# Designing a minibinder against AaxB

The target is the bacterial pyruvoyl-dependent arginine decarboxylase AaxB: MYALPNLVILVNGAAEGETELTAFDNALRKAGIGDLNLIRVSSIVPPGARVSPMPKIPRGSLTPAAYAKAVSSCPGQRIAACVGAGITPEGGVLMEASGACSAAELEERVRRMVEEAMHARGFLEYDLHLASAEHVVERVGSAVAAAVLWHDGATDERDVSKGGGK

The starting design is an 81-residue minibinder: QREVLLMKFTSDGETYKLFVRRSEENPNAFWATVKDEDGKFIFGSYARSKKRVKALARVLKENSDEPIEDVLRRVVIELGR

Structure prediction before any mutation:
């Protein structure tokens, strides 16, 4: 029943909140995924999937995502989150990291993680895409970066194209 | 952070900025980031050569009448070549 995802959507967000959970919720809203029910997945991009801007996803949709989250209530602390996608036509991986550090540091770390995972699978040449967020905490802050896996209904479009009985 | 504003561009009446930062670990490669005018992250990619950065910039510049979502699809295709 579940269609294999054909889209990878990379997003980020950072925000303050009155509590740690509401700071995270606000960061998800800034990233455009705050009204979804995220299902955390580990690390696999299916064959044929492509990077895409965020499509319209109905509120409350069960939405597979790999994501990194940083939350802190320490004023002045720099926090960051990063997600990366290594992609070939035959598939790929998602990797993520977060911490009390700069986004630039995480970007290089995530690049290395993606490279290791891709090489372990025999993908020596691949495209790399990423999203990262960096935030300096004021009271309670969160940074998030996510790779959402989605299916845009290409099967429905293919069915319509082939619906001409051809 | 050594990110440099490479260009501003428009997409369907909105202004965006393309930033690049050279990779410390791969001297021919660049982190390329598109942000809106308020600094919000829109898109990020690792360009493995300066030629790829130029191709990305060309696609962003040449498709100003299209919504950013459609322009970014073209960018992804171009970077995979």

The site on the target includes a helical face carrying acidic E107 and E108 and basic R111 and R112, a neighbouring strand running through L128, H129 and L130, and a loop with V51 and P53. The binder's strand 4 pairs with that strand, its strands 2 and 3 and the loop between them meet the helix, and its helix 2 reaches the target's loop. All structures and binding outcomes here are computed, not measured.

## The target's helical face and the binder's helix 2

The predicted result of W31T+Y46L is a large setback. In the starting design, W31 on strand 3 lies against target E107, E108, R111, L128 and L130 and hydrogen-bonds to E108, while Y46 on strand 4 covers target R111 and L128. The mutant cannot be placed reliably on the target. Losing broad aromatic surfaces is a plausible cause, but the two effects cannot be separated.

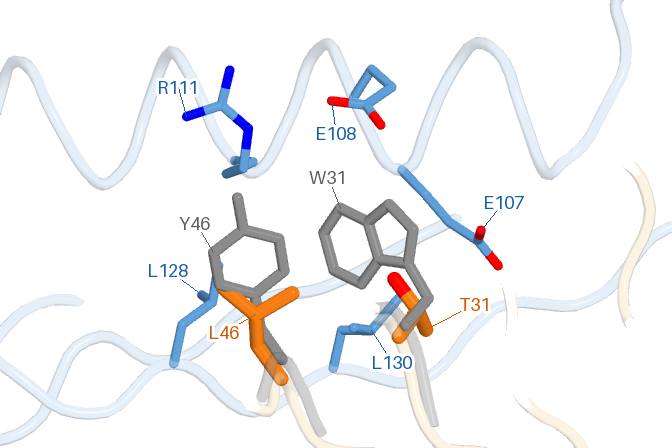
W31T+Y46L overlaid on the earlier pose by target E107, E108, R111, L128 and L130, with old side chains gray, new ones orange and target residues blue. These views use one predicted model apiece and draw its polar contacts as dashes; the description keeps to bonds found in a majority of the models.

One would expect the I77V mutant to bind about as tightly as the running best, still the starting design. Neither side chain at this helix 2 position keeps contact with the target, and I77 stays.

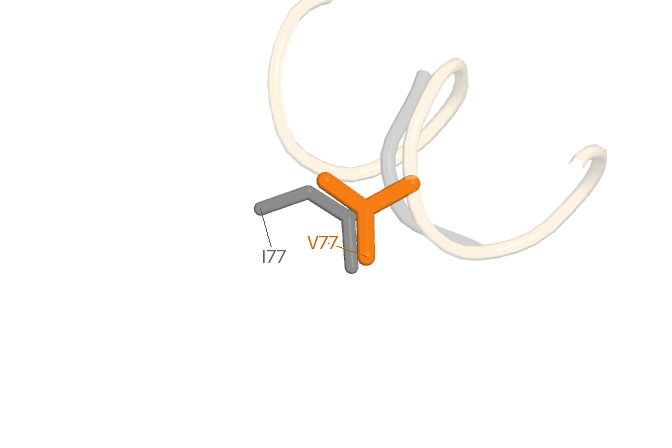
I77V, with no target residue near enough to draw.

Relative to the running best, E25D makes the predicted interaction neither stronger nor weaker. The binder's loop residue E25 forms salt bridges with target R111 and R112, despite sitting near the like-charged E108. The shorter aspartate gives up the packing against R112 but keeps the bridges, which probably explains the tolerance. E25 is retained.

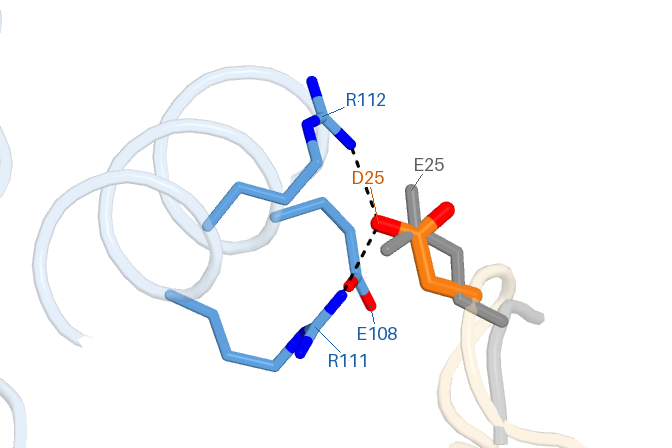
E25D beside target E108, R111 and R112.

## Around the paired strands

Following I42L, the target is predicted to be bound better than by the running best. Neither residue at this strand 4 position touches the target consistently, so the contacts do not explain the gain. I42L is carried forward.

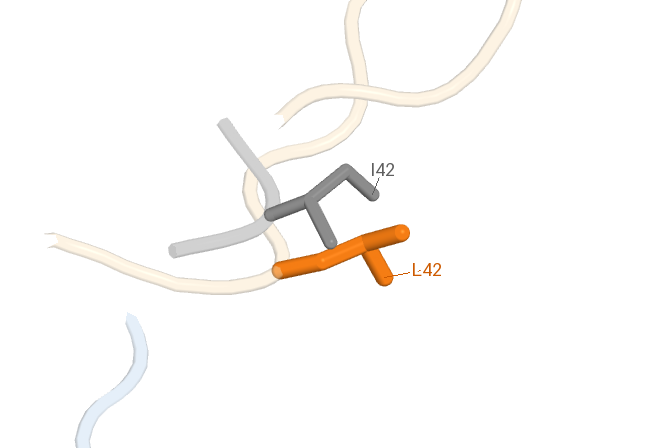
I42L, with no target residue within drawing range.

If R73D is introduced into helix 2, predicted binding stays about the same. R73 sits near the like-charged target R50, whereas aspartate only grazes target V51 and P53. Relieving that apparent repulsion brings no clear benefit, and R73 remains.

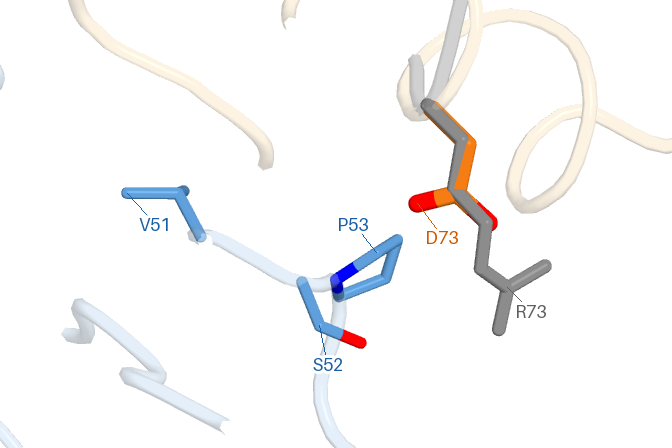
R73D near target V51, S52 and P53.

F41N+S45T leaves the design a stronger binder in the prediction. In the loop before strand 4, F41 rests against target L10, V11, N12 and A131. N41 instead hydrogen-bonds through its backbone to target N12 and also bonds to the backbone of target S132. On strand 4, T45 keeps serine's bond to the target L128 backbone and adds one to H129, which the running best lacks.

Nearby, binder K40 gains bonds to the backbones of target N12 and K30, while a few contacts elsewhere lapse, including binder L72 with target P53. Polar groups may suit this exposed backbone, though neither mutation can be credited alone. Both join the running best.

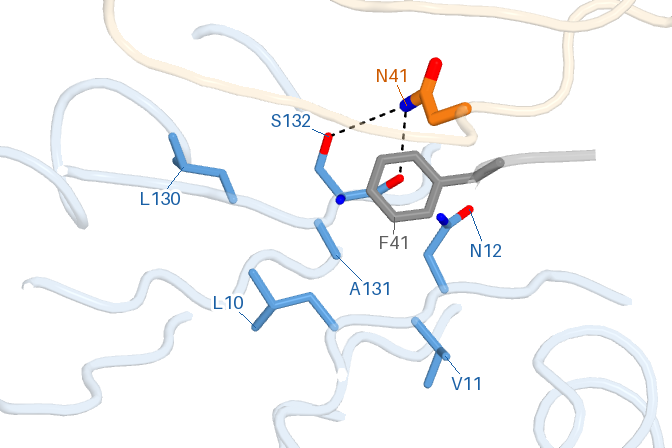
F41N among target L10, V11, N12, L130, A131 and S132.

## Strand 3 and the binder's helix 2

For W31F, the prediction is an improvement. Phenylalanine stays against target E107, E108, R111 and L130, giving up tryptophan's contact with L128 and its hydrogen bond to E108. Meanwhile binder R21 gains a salt bridge with target E108, and binder E25 settles against that same residue. The smaller ring may let its neighbours fit the helix more closely. W31F is carried forward.

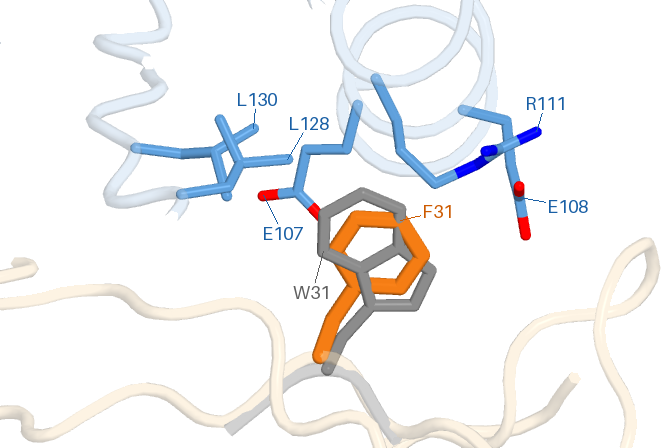
W31F against target E107, E108, R111, L128 and L130.

One would expect the E69Y+L79N mutant to bind far more weakly than the running best. Both positions are in helix 2. Tyrosine touches target P53 just as glutamate does, while asparagine loses leucine's faint contact with target D127 and H129. Binder K40 and N41 also lose their bonds to target N12. The local changes hardly explain so large a drop, and an indirect shift in the binder is possible. Neither mutation is kept.

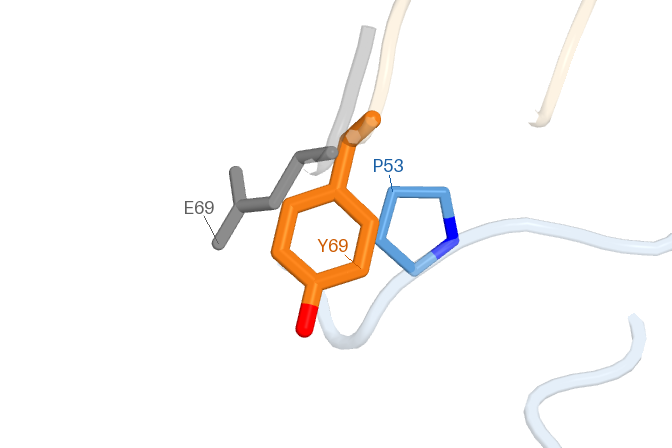
E69Y next to target P53.

Relative to the running best, V76D makes the predicted interaction much weaker. This helix 2 valine makes a nonpolar contact with target V51. Aspartate trades it for a hydrogen bond to target H129. Binder F43 and R81 gain contacts with target H129 and D127 respectively, and K40 loses its bond to target N12. The new contacts apparently cannot repay the cost of putting a charge in a hydrophobic spot, so V76 stays.

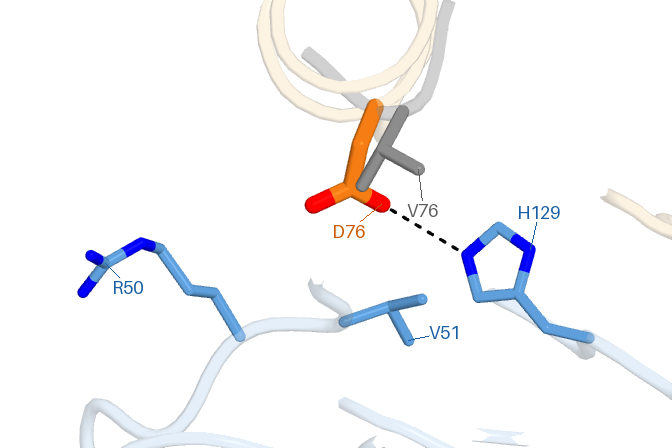
V76D with target R50, V51 and H129.

## The binder's loops and the aromatic positions

Following E24S+K40T, the target is expected to be bound about as well as by the running best. Both positions lie in loops. S24 keeps the backbone hydrogen bond that E24 makes to target E108 and adds a side-chain bond, while T40 loses lysine's bonds to the backbones of target N12 and K30. These changes may cancel, or each may matter little. The pair is not adopted.

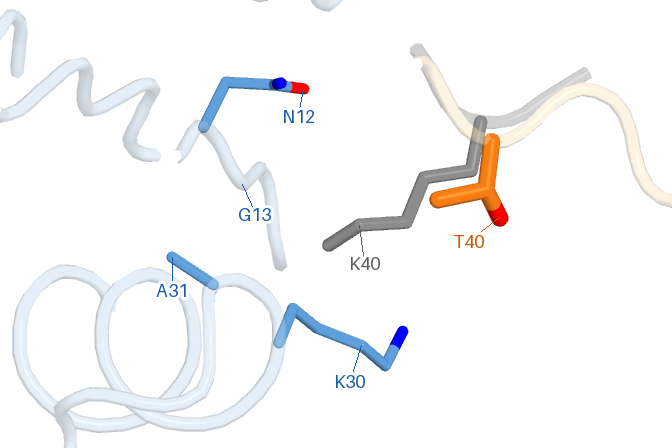
K40T near target N12, G13, K30 and A31.

If F31M is introduced, predicted binding weakens sharply, and no dependable binding arrangement emerges. The strand 3 phenylalanine spans target E107, E108, R111 and L130. Methionine is also hydrophobic, but it is flexible and has no flat face, which suggests that this patch needs a ring. F31 stays.

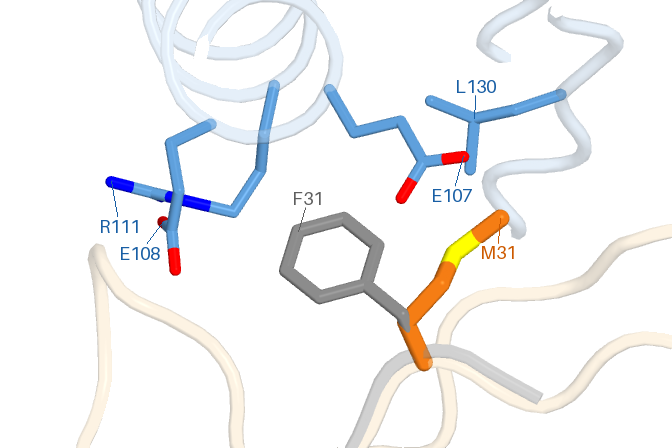
F31M overlaid on the earlier pose by target E107, E108, R111 and L130.

E24N leaves the design an equally good binder, as modelled. This loop position hydrogen-bonds to target E108 through its backbone, which asparagine does just as well as glutamate. The running best keeps E24.

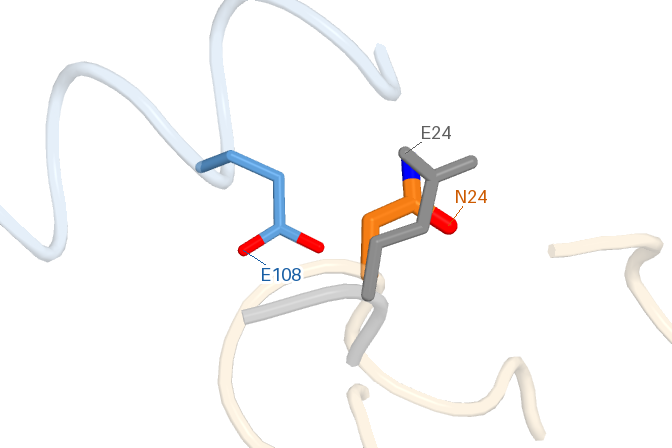
E24N beside target E108.

For E25A, the computed outcome is a large setback. The binder's glutamate lies against target E108 and R112 and bridges to R111 and R112, whereas alanine offers only a backbone hydrogen bond to E108. Binder R21 also loses its bridge to E108. Since aspartate is tolerated here in the earlier design, the missing negative charge is the likely cause. E25 is retained.

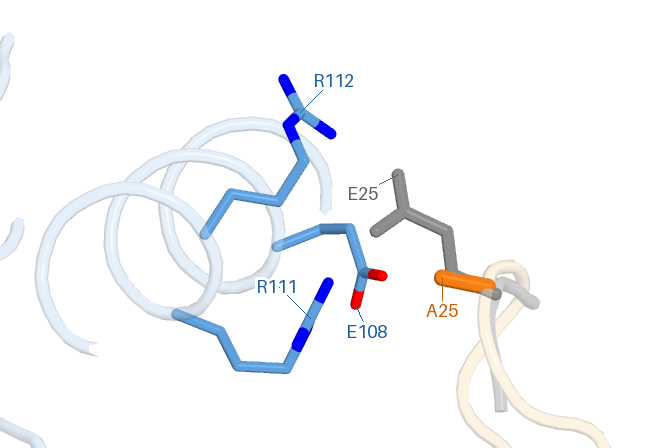
E25A facing target E108, R111 and R112.

One would expect the R21I+Y46W mutant to bind far more weakly than the running best, and its position on the target is uncertain. R21 on strand 2 touches target A104 and forms salt bridges with E107 and E108, which isoleucine cannot do. Y46 covers target R111 and L128 and pairs with the L128 backbone, where tryptophan may be too bulky. Either mutation could be responsible, and both are discarded.

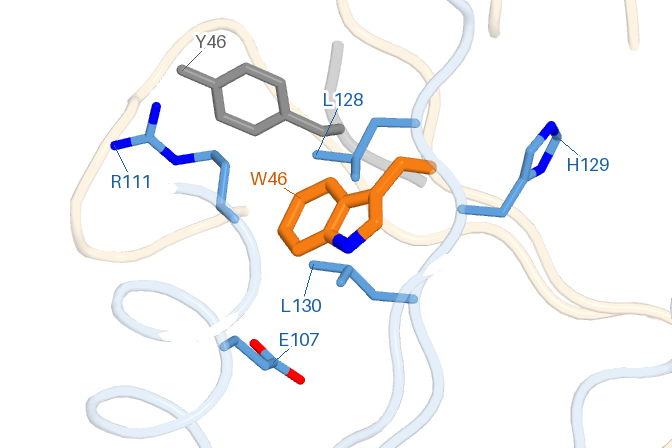
Y46W overlaid on the earlier pose among target E107, R111, L128, H129 and L130.

Relative to the running best, S23G+R48Q makes the predicted interaction much weaker. Both mutations remove a hydrogen bond from a binder loop. G23 loses serine's bond to target E108, and Q48 only brushes target Y126, D127 and L128, where arginine bonds to the Y126 backbone. Binder E24 and E25 also end up near the like-charged target E108 and E115 respectively. Glycine may loosen its loop, but the blame cannot be divided, and neither mutation is kept.

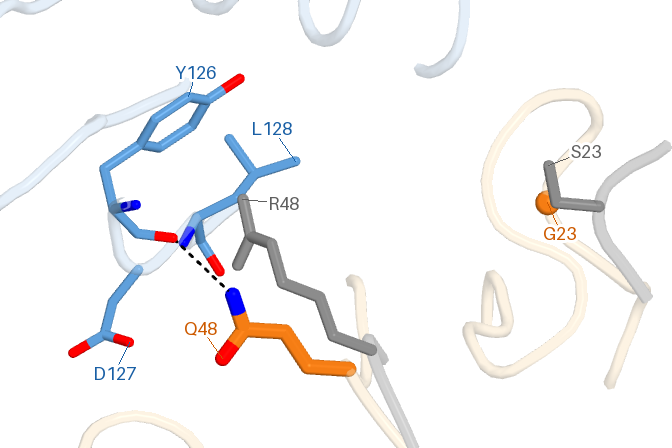
R48Q from S23G+R48Q near target Y126, D127 and L128, with the old binder overlaid on the new pose.

Following E25V, the target is predicted to be bound far worse than by the running best, with no trustworthy placement of the binder. Like alanine, valine cannot form salt bridges with target R111 and R112. Extra nonpolar bulk seems no substitute for the acid, so E25 stays.

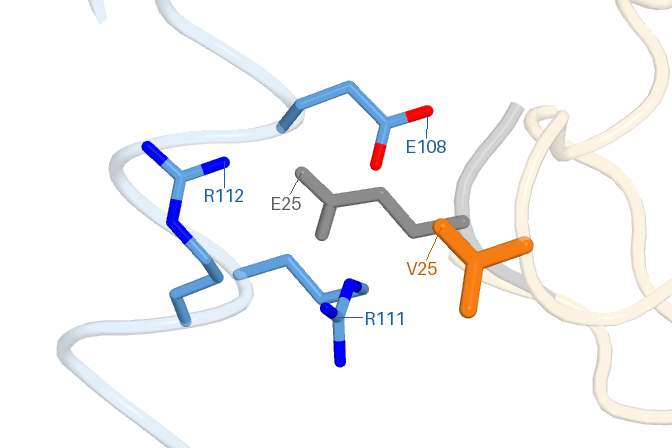
E25V overlaid on the earlier pose by target E108, R111 and R112.

If Y46R is introduced, predicted binding falls steeply and the mutant finds no convincing position on the target. Arginine could in principle keep the backbone pairing with target L128, but it replaces the ring lying against R111 and L128 with a positive charge beside R111. Repulsion and lost packing are both plausible causes. Y46 is retained.

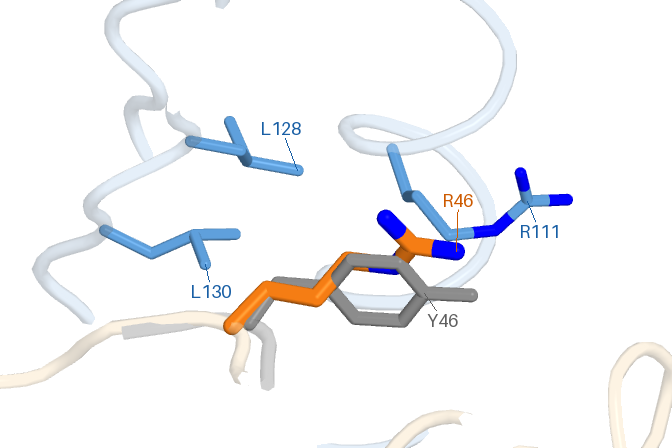
Y46R overlaid on the earlier pose by target R111, L128 and L130.

## What the target asks of a binder

The best design carries W31F+F41N+I42L+S45T and is predicted to bind far better than the start, with a confidently modelled interface: QREVLLMKFTSDGETYKLFVRRSEENPNAFFATVKDEDGKNLFGTYARSKKRVKALARVLKENSDEPIEDVLRRVVIELGR

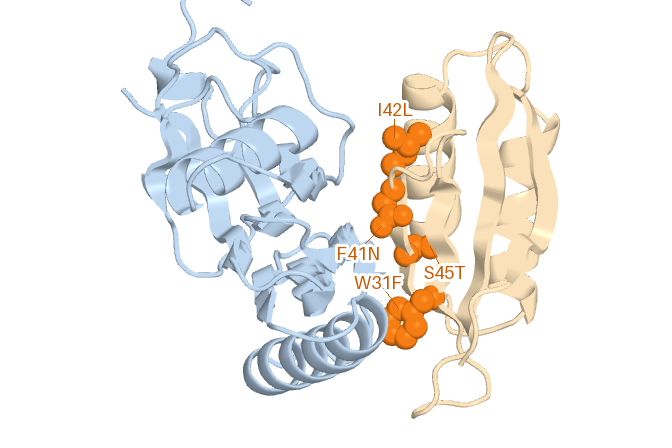
The final complex, with the target pale blue, the binder pale orange and the side chains that differ from the start as orange spheres.

Against the target's helix, the predictions favor an aromatic ring at binder position 31, with phenylalanine ahead of tryptophan, and an acid at 25 facing target R111 and R112. Along the target's strand, they favor backbone pairing from binder G44 and Y46, with the tyrosine covering target R111 and L128. Polar N41 and T45 help as a pair, and L42 helps for reasons the contacts do not reveal. Binder position 76 is best left nonpolar against target V51.

Binder R21, S23, R48, E69 and L79 are prudent to keep, although each is changed only alongside another mutation. Positions 24, 73 and 77 tolerate the replacements tried. The changes to avoid are methionine at 31, alanine or valine at 25, arginine at 46 and aspartate at 76.